# A nanobody against a NifU N-terminal domain protein

A methionine sits just beyond a helix in the target, the NIF system FeS cluster assembly NifU N-terminal domain-containing protein from Prevotellaceae. The starting nanobody gathered several side chains around it. All structures and outcomes here were computed, and none was measured in the laboratory.

Target sequence: MNIKVHYEEVANYVEKHYMIRPQLKRIDDKTLEVSCQLGRFIPPMVLQIHIEAMRKDVVCLSYECGTGMAMLIAGAVEHLDNKLPHGIEIKPEDKRINLFPDHVKEIRQIMEYAQLDGIQIHEDGLEILVSLR

Starting nanobody: DVQLVESGGGVVQPGGSLRLSCVASGYTISILVMGWYRQAPGKEREKVAHIYPDGRTSYADSAKGRFTISRDESKNTVYLQMNSLRPEDTAAYYCRATRLTTFENYWGQGTLVTVSS

This is the structural model for those sequences.
């Protein structure tokens, strides 16, 4: 079973919650670039996210970013009282992100019957591969 | 903290125009992402327009061509010029701001716009 998520849908979600609209670009099969340009004289804020591992109940990501994006990520982590949202663990010191889908209340019931098989990065979106357990 | 106070709402006939104002305090608007949202009775709150620190703008499809967001940094104020108003534009209009360093959202109290035929 495949779930297709277009980059425009991701951008809409981020804009709704944070009022900034990112641009998403495929770099290769395991690397997604996320960028935001706020003005001609402001250095672009760029984040590259690498898929390191995918297990049935955790997705392990790493990221590379410049100083501007690093400051945004550190501010976001600090704003959440150094506790991460449900199902998200961000380790800025190690530049790692771990996603735990079964820690998200809305997704937990689905994870009783399904597992993540992979993520395919396309030019216009992500394809999430899911199978029954 | 950022405080936002809207004004300029009212009752207008279809085809009319209104300009909403949002005065910000506590922080300069030159480093905020600011925007206008609206909520009609029985509907979810929706984006109308955003203006970014560099002056770029972004509009919902329903607002393109009719509404213009702008700002005056000397008055620390963001505007929404609404032209060619329709009854479906009737809503409470809210000013929103986000500080990029914290991602905290600030909302105004809202101003009512009624377009009656």
């Amino acid at each position: 079973m495949n779930i297709k998520v277009h980059y425009e849908e991701v951008a809409n979600y981020v804009e709704k919650h944070y009022m900034i609209r990112p641009q998403l670009k495929r770099i290769d099969d395991k690397t997604l670039e996320v960028s935001c340009q706020l003005g001609r004289f402001i250095p672009p804020m760029v984040l590259q996210i690498h898929i390191e591992a995918m297990r049935k109940d955790v997705v392990c990501l790493s990221y590379e970013c410049g100083t501007g994006m690093a400051m945004l990520i550190a501010g976001a982590v600090e704003h959440l009282d150094n506790k991460l949202p449900h199902g998200i663990e961000i380790k800025p010191e190690d530049k790692r992100i771990n996603l735990f889908p079964d820690h998200v209340k809305e997704i937990r019931q689905i994870m009783e019957y399904a597992q993540l098989d992979g993520i395919q990065i396309h030019e216009d979106g992500l394809e999430i591969l899911v199978s029954l357990r | 903290d950022v405080q936002l106070v809207e004004s300029g709402g009212g009752v207008v006939q279809p085809g009319g125009s209104l300009r909403l104002s949002c005065v910000a305090s506590g922080y300069t608007i030159s480093i905020l992402v600011m925007g206008w949202y609206r909520q009609a009775p029985g509907k979810e709150r929706e984006k109308v327009a955003h203006i970014y620190p560099d002056g770029r703008t972004s509009y919902a499809d329903s607002a393109k061509g009719r509404f213009t967001i702008s700002r005056d940094e000397s008055k620390n104020t963001v505007y929404l010029q609404m032209n060619s108003l329709r009854p479906e534009d009737t809503a409470a209009y809210y000013c929103r701001a986000t500080r990029l360093t914290t991602f905290e959202n600030y909302w105004g109290q809202g101003t009512l716009v009624t377009v009656s035929s």

Numbering runs sequentially along each chain, without an antibody scheme. The binder's Val33, His50, Arg96 and Thr98 surrounded that methionine, Met19, while framework Lys47 formed a salt bridge with target Glu15. Of the binding loops, CDR2 lay against target Ile20 and Gln37 to Gly39, and CDR3 reached Lys16 to Tyr18 and Ala76. A script chose the replacements, and each trial modified the best design so far, the incumbent.

## Trial 1: Glu104Thr

The binder bearing Glu104Thr was predicted to perform like the starting design, which remained the incumbent. Neither side chain at this CDR3 position held a steady target contact. Nearby, target Leu38 exchanged binder Arg56 for Leu100 as a packing partner.

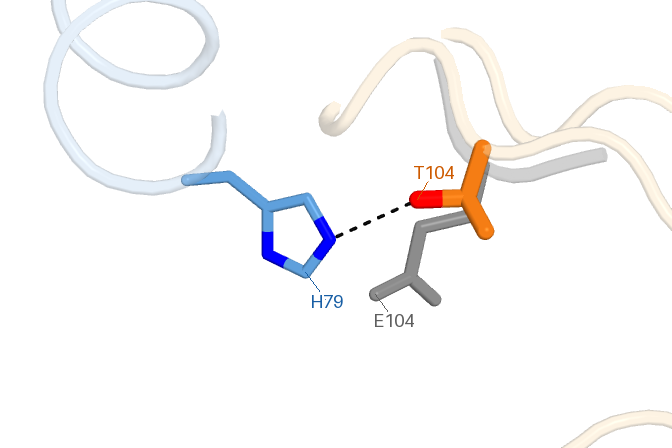
Glu104Thr near target His79, with the old side chain gray, the new one orange and the target blue. Only one of the repeated predictions is pictured each time, with dashes for its possible hydrogen bonds; the text goes by what most predictions agree on, which may be fewer bonds.

## Trial 2: Asp54Leu

Under Asp54Leu, predicted binding was better, and the replacement was kept. The CDR2 aspartate had touched target Leu38 and Gly39 and hydrogen-bonded to the Gly39 backbone. Leucine packed against Leu38 and Ile42, and binder residues 54 and 56 both formed backbone hydrogen bonds with Leu38. Binder Tyr52 also gained contact with Leu38, and Leu100 with Ile20. An uncharged residue probably suited this hydrophobic stretch better.

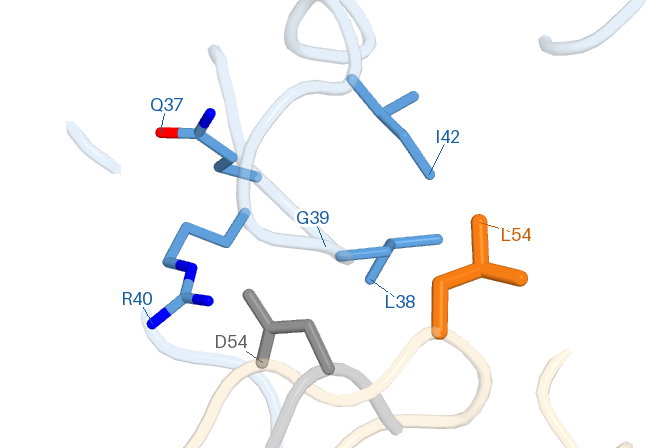
Asp54Leu with target Gln37, Leu38, Gly39, Arg40 and Ile42.

## Trial 3: Met34Ala/Leu54Asn/Glu104Arg

The Met34Ala/Leu54Asn/Glu104Arg mutant looked like a step backward in the prediction, and was discarded without a reliable pose. In the incumbent, binder Met34 grazed target Met19, Leu54 lay against Leu38 and Ile42, and Glu104 now formed a salt bridge with Lys83. Alanine may have hollowed the nanobody core, or arginine repelled Lys83, but the effects could not be separated.

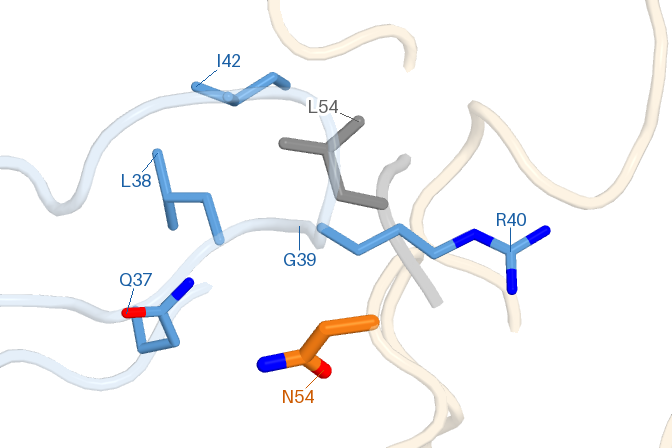
Leu54Asn with target Gln37, Leu38, Gly39, Arg40 and Ile42.

## Trial 4: Thr101Pro

The model's output for Thr101Pro was severely impaired binding, and threonine stayed. The backbone of this CDR3 residue had hydrogen-bonded to that of target Ala76, whereas the variant could not be placed confidently. Proline lacks an amide hydrogen and restricts backbone angles, either of which could have disturbed the loop.

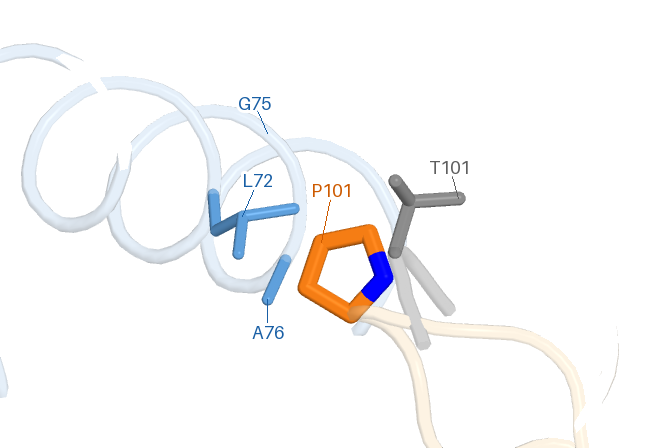
Thr101Pro, laid onto the earlier design's pose, with target Leu72, Gly75 and Ala76.

## Trial 5: Ser58His/Leu100Pro/Thr101Arg

The binder bearing Ser58His/Leu100Pro/Thr101Arg was predicted to fall far below the incumbent and was dropped. Ser58 in CDR2 had only brushed target Glu15, while Leu100 packed against Ile20 and Thr101 bonded to the Ala76 backbone. No dependable pose emerged, and this trial alone could not assign blame.

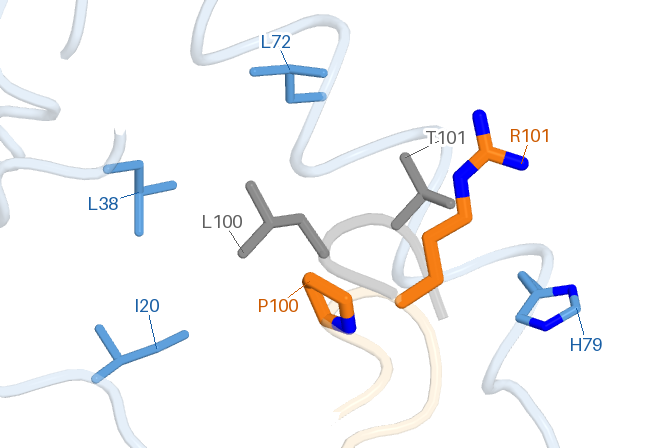
Leu100Pro and Thr101Arg with target Ile20, Leu38, Leu72 and His79.

## Trial 6: Leu100Pro

Under Leu100Pro alone, predicted binding was much worse, and leucine was retained. The pose again became uncertain. Proline probably both shortened the hydrophobic reach toward target Ile20 and constrained CDR3. This replacement was enough to account for the preceding result, leaving its two companions unjudged.

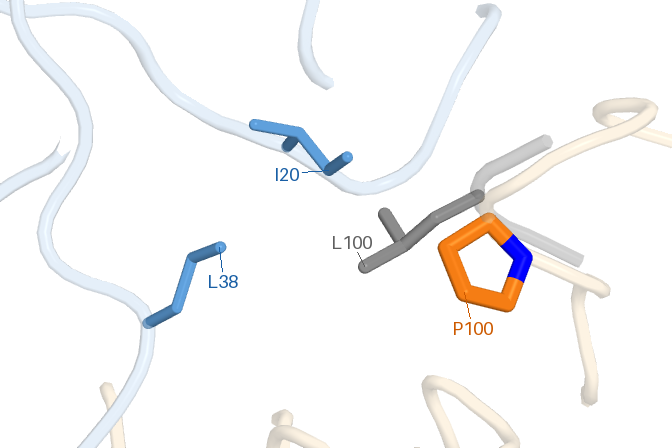
Leu100Pro with target Ile20 and Leu38.

## Trial 7: Gly35Ala

The Gly35Ala mutant looked like a large step backward in the model and was rejected. Gly35, at the end of CDR1, had made only marginal contact with target Met19, yet adding a methyl group left no convincing pose. The glycine may have provided room for the methionine or for neighboring binder side chains.

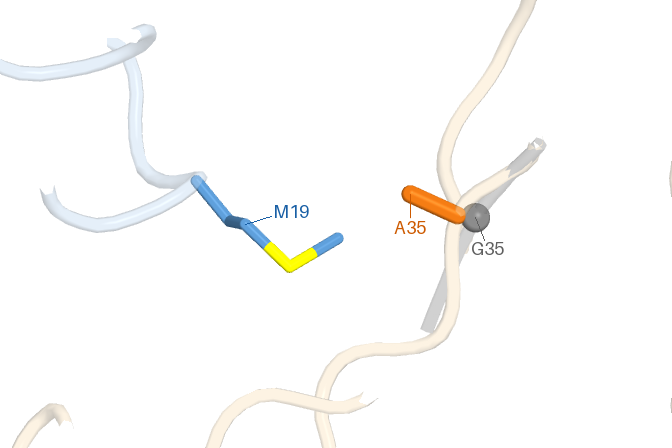
Gly35Ala, laid onto the earlier design's pose, with target Met19.

## Trial 8: Pro53Phe

For Pro53Phe, the model indicated improved binding, and the variant became the incumbent. Neither residue at this CDR2 position touched the target steadily, although target Ile20 exchanged binder Leu100 for Leu32 and Phe103. The contacts did not clearly explain the gain, but removing proline may have let the loop settle differently.

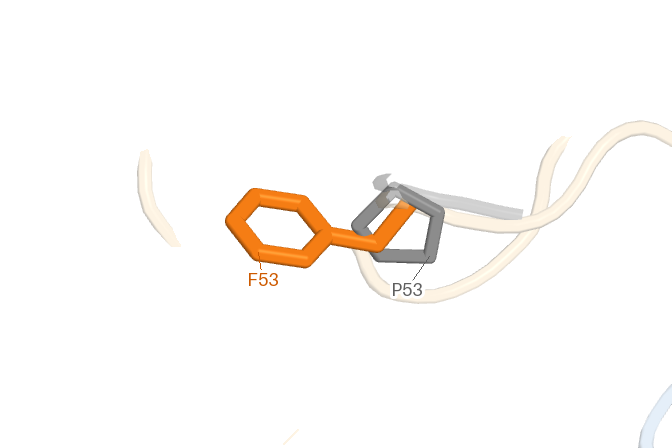
Pro53Phe, with no target residue close enough to be drawn.

## Trial 9: Tyr52Arg

The binder bearing Tyr52Arg was predicted to underperform the incumbent by a wide margin and was set aside. The CDR2 tyrosine had packed against target Ile20 and Leu38 and hydrogen-bonded to the Arg21 backbone. Arginine gave no trustworthy pose, plausibly because a flexible, charged chain substituted poorly for a ring between hydrophobic residues.

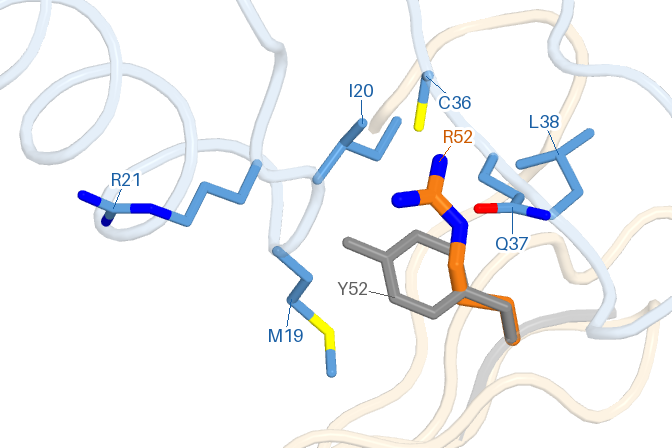
Tyr52Arg, laid onto the earlier design's pose, with target Met19 to Arg21 and Cys36 to Leu38.

## Trial 10: Val33Ala

Under Val33Ala, predicted binding was essentially unaffected, so the incumbent stood. Alanine at this CDR1 position still touched target Met19, suggesting that a small nonpolar group sufficed. Binder Tyr52 switched its hydrogen bond from the Arg21 backbone to that of Met19. Phe103 lost Ile20 and Glu104 lost its salt bridge with Lys83, at no evident net cost.

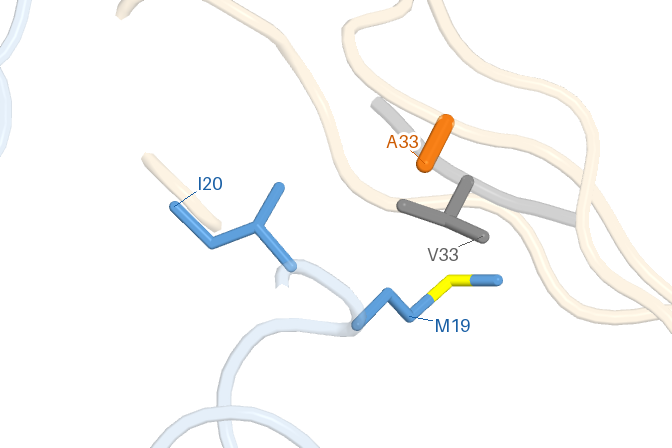
Val33Ala with target Met19 and Ile20.

## Trial 11: Arg96Lys

The Arg96Lys mutant looked like a major setback in the prediction and was not kept. The CDR3 arginine had lain against target Met19 and hydrogen-bonded to the Lys16 backbone at the end of the helix. Lysine preserved the charge but yielded no reliable pose, suggesting that arginine's reach and flat, hydrogen-bonding guanidinium group mattered.

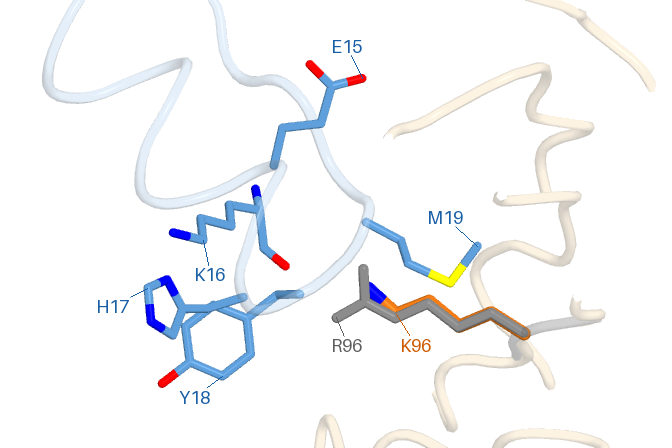
Arg96Lys, laid onto the earlier design's pose, with target Glu15 to Met19.

## Trial 12: Thr98Phe

The model's output for Thr98Phe was improved binding, and the replacement was carried forward. Threonine in CDR3 had touched only target Met19, whereas phenylalanine spanned Tyr18, Met19 and Ile20, probably covering this hydrophobic patch more fully. Binder Val33 gained Ile20 as Leu32 and Phe103 lost it. Phe53 began packing against Leu38, while Leu54 gave up its backbone bond there.

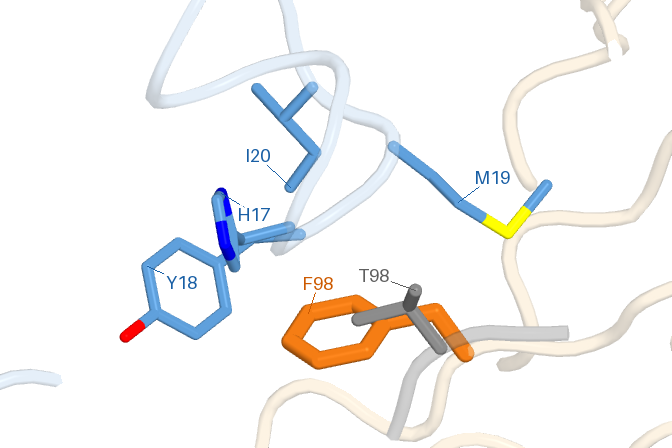
Thr98Phe with target His17, Tyr18, Met19 and Ile20.

## Trial 13: Arg56Gln

The binder bearing Arg56Gln was predicted to perform like the incumbent and was not adopted. Glutamine in CDR2 lost arginine's hydrogen bond to the target Gln37 backbone, but kept the packing along Gln37 to Gly39 and the backbone bond with Leu38. Positive charge therefore appeared dispensable here.

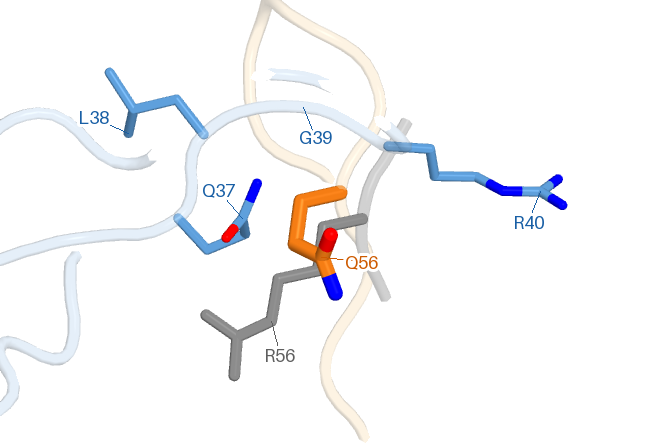
Arg56Gln with target Gln37, Leu38, Gly39 and Arg40.

## Trial 14: Phe103Leu

Under Phe103Leu, predicted binding was about the same, and phenylalanine stayed. Its ring in CDR3 had touched target Tyr18, Ala76 and Leu80, while leucine reached only Leu80. The lost contacts had apparently contributed little in that arrangement.

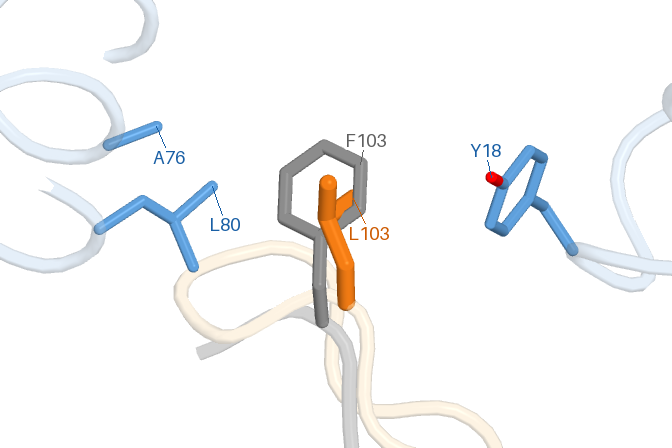
Phe103Leu with target Tyr18, Ala76 and Leu80.

## Trial 15: Leu54Asn/Arg56His/Phe103Trp

The Leu54Asn/Arg56His/Phe103Trp mutant looked like an improvement in the model and became the incumbent. Trp103 retained target Tyr18 and Ala76, left Leu80, and reached Leu72, Gly75 and His79, with a hydrogen bond to the Leu72 backbone. Its larger ring system, which carries a hydrogen-bond donor, plausibly suited this helix face.

Asn54 traded packing against target Leu38 and Ile42 for contact with Arg40 and a bond to its backbone. His56 kept arginine's packing and Gln37 bond, but not the Leu38 backbone bond. Binder Phe53 now paired its backbone with Leu38 and Arg40, Tyr52 moved its bond from Arg21 to Met19, and Val33 lost Ile20. No single replacement could be credited, although Asn54, also present in trial 3, was evidently acceptable in this setting.

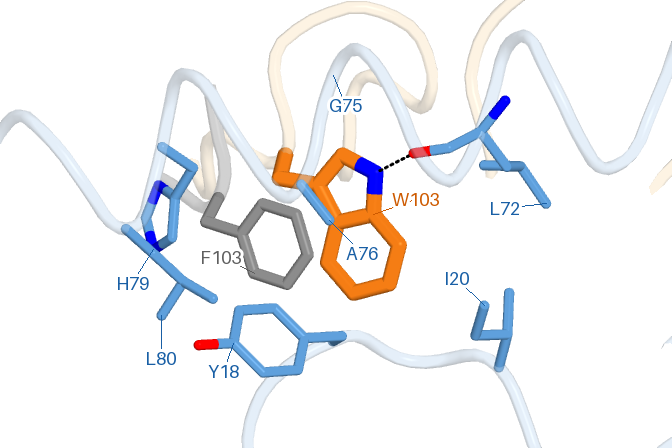
Phe103Trp with target Tyr18, Ile20, Leu72, Gly75, Ala76, His79 and Leu80.

## Trial 16: Tyr52Trp/Phe53Trp/Phe98Gly

For Tyr52Trp/Phe53Trp/Phe98Gly, the model indicated greatly impaired binding, and the incumbent stood. Tyr52 had contacted target Met19, Ile20 and Leu38, Phe53 had followed Leu38 and Arg40, and Phe98 had covered Tyr18 and Met19. The variant lacked a credible pose. Glycine removed a useful ring and the tryptophans may have crowded CDR2, but neither effect was isolated.

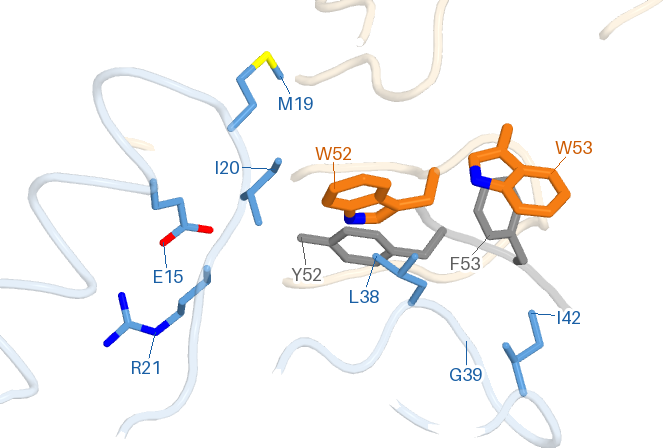
Tyr52Trp and Phe53Trp with target Glu15, Met19, Ile20, Arg21, Leu38, Gly39 and Ile42.

## What the target wanted from a binder

The best design came from trial 15 and differed from the start by Pro53Phe/Asp54Asn/Arg56His/Thr98Phe/Phe103Trp. Its predicted binding was far better, although its modelled interface was only moderately confident.

Final nanobody: DVQLVESGGGVVQPGGSLRLSCVASGYTISILVMGWYRQAPGKEREKVAHIYFNGHTSYADSAKGRFTISRDESKNTVYLQMNSLRPEDTAAYYCRAFRLTTWENYWGQGTLVTVSS

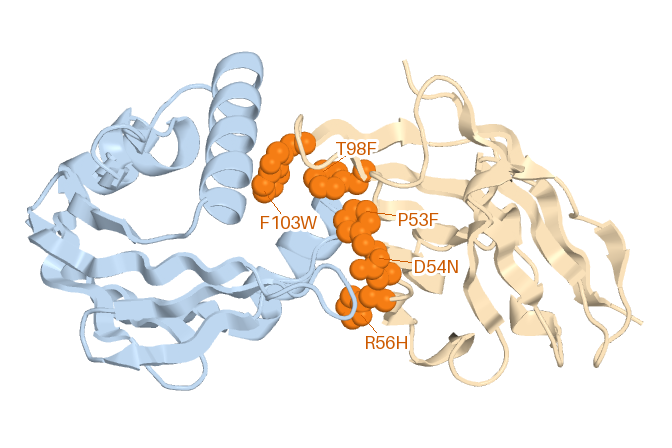
The final complex, with the target pale blue, the binder pale orange and side chains that differ from the start as orange spheres.

The predictions favored enclosing target Met19, with an aromatic ring at binder position 98, arginine at 96 and a small nonpolar residue at 33. Binder His50 and Lys47 against Glu15, and Asn105 at the His17 backbone, persisted but were never varied.

Along target Gln37 to Arg40, they favored phenylalanine at binder position 53 and an uncharged residue at 54, with Tyr52 bridging Ile20 and Leu38. Position 56 accepted several polar side chains. Toward the target helix carrying Leu72 to His79, the best design used Leu100 and Trp103, the latter supported only in combination.

The replacements that the predictions most clearly warned against were proline at binder position 100 or 101, alanine in place of Gly35, arginine in place of Tyr52, and even the conservative lysine in place of Arg96.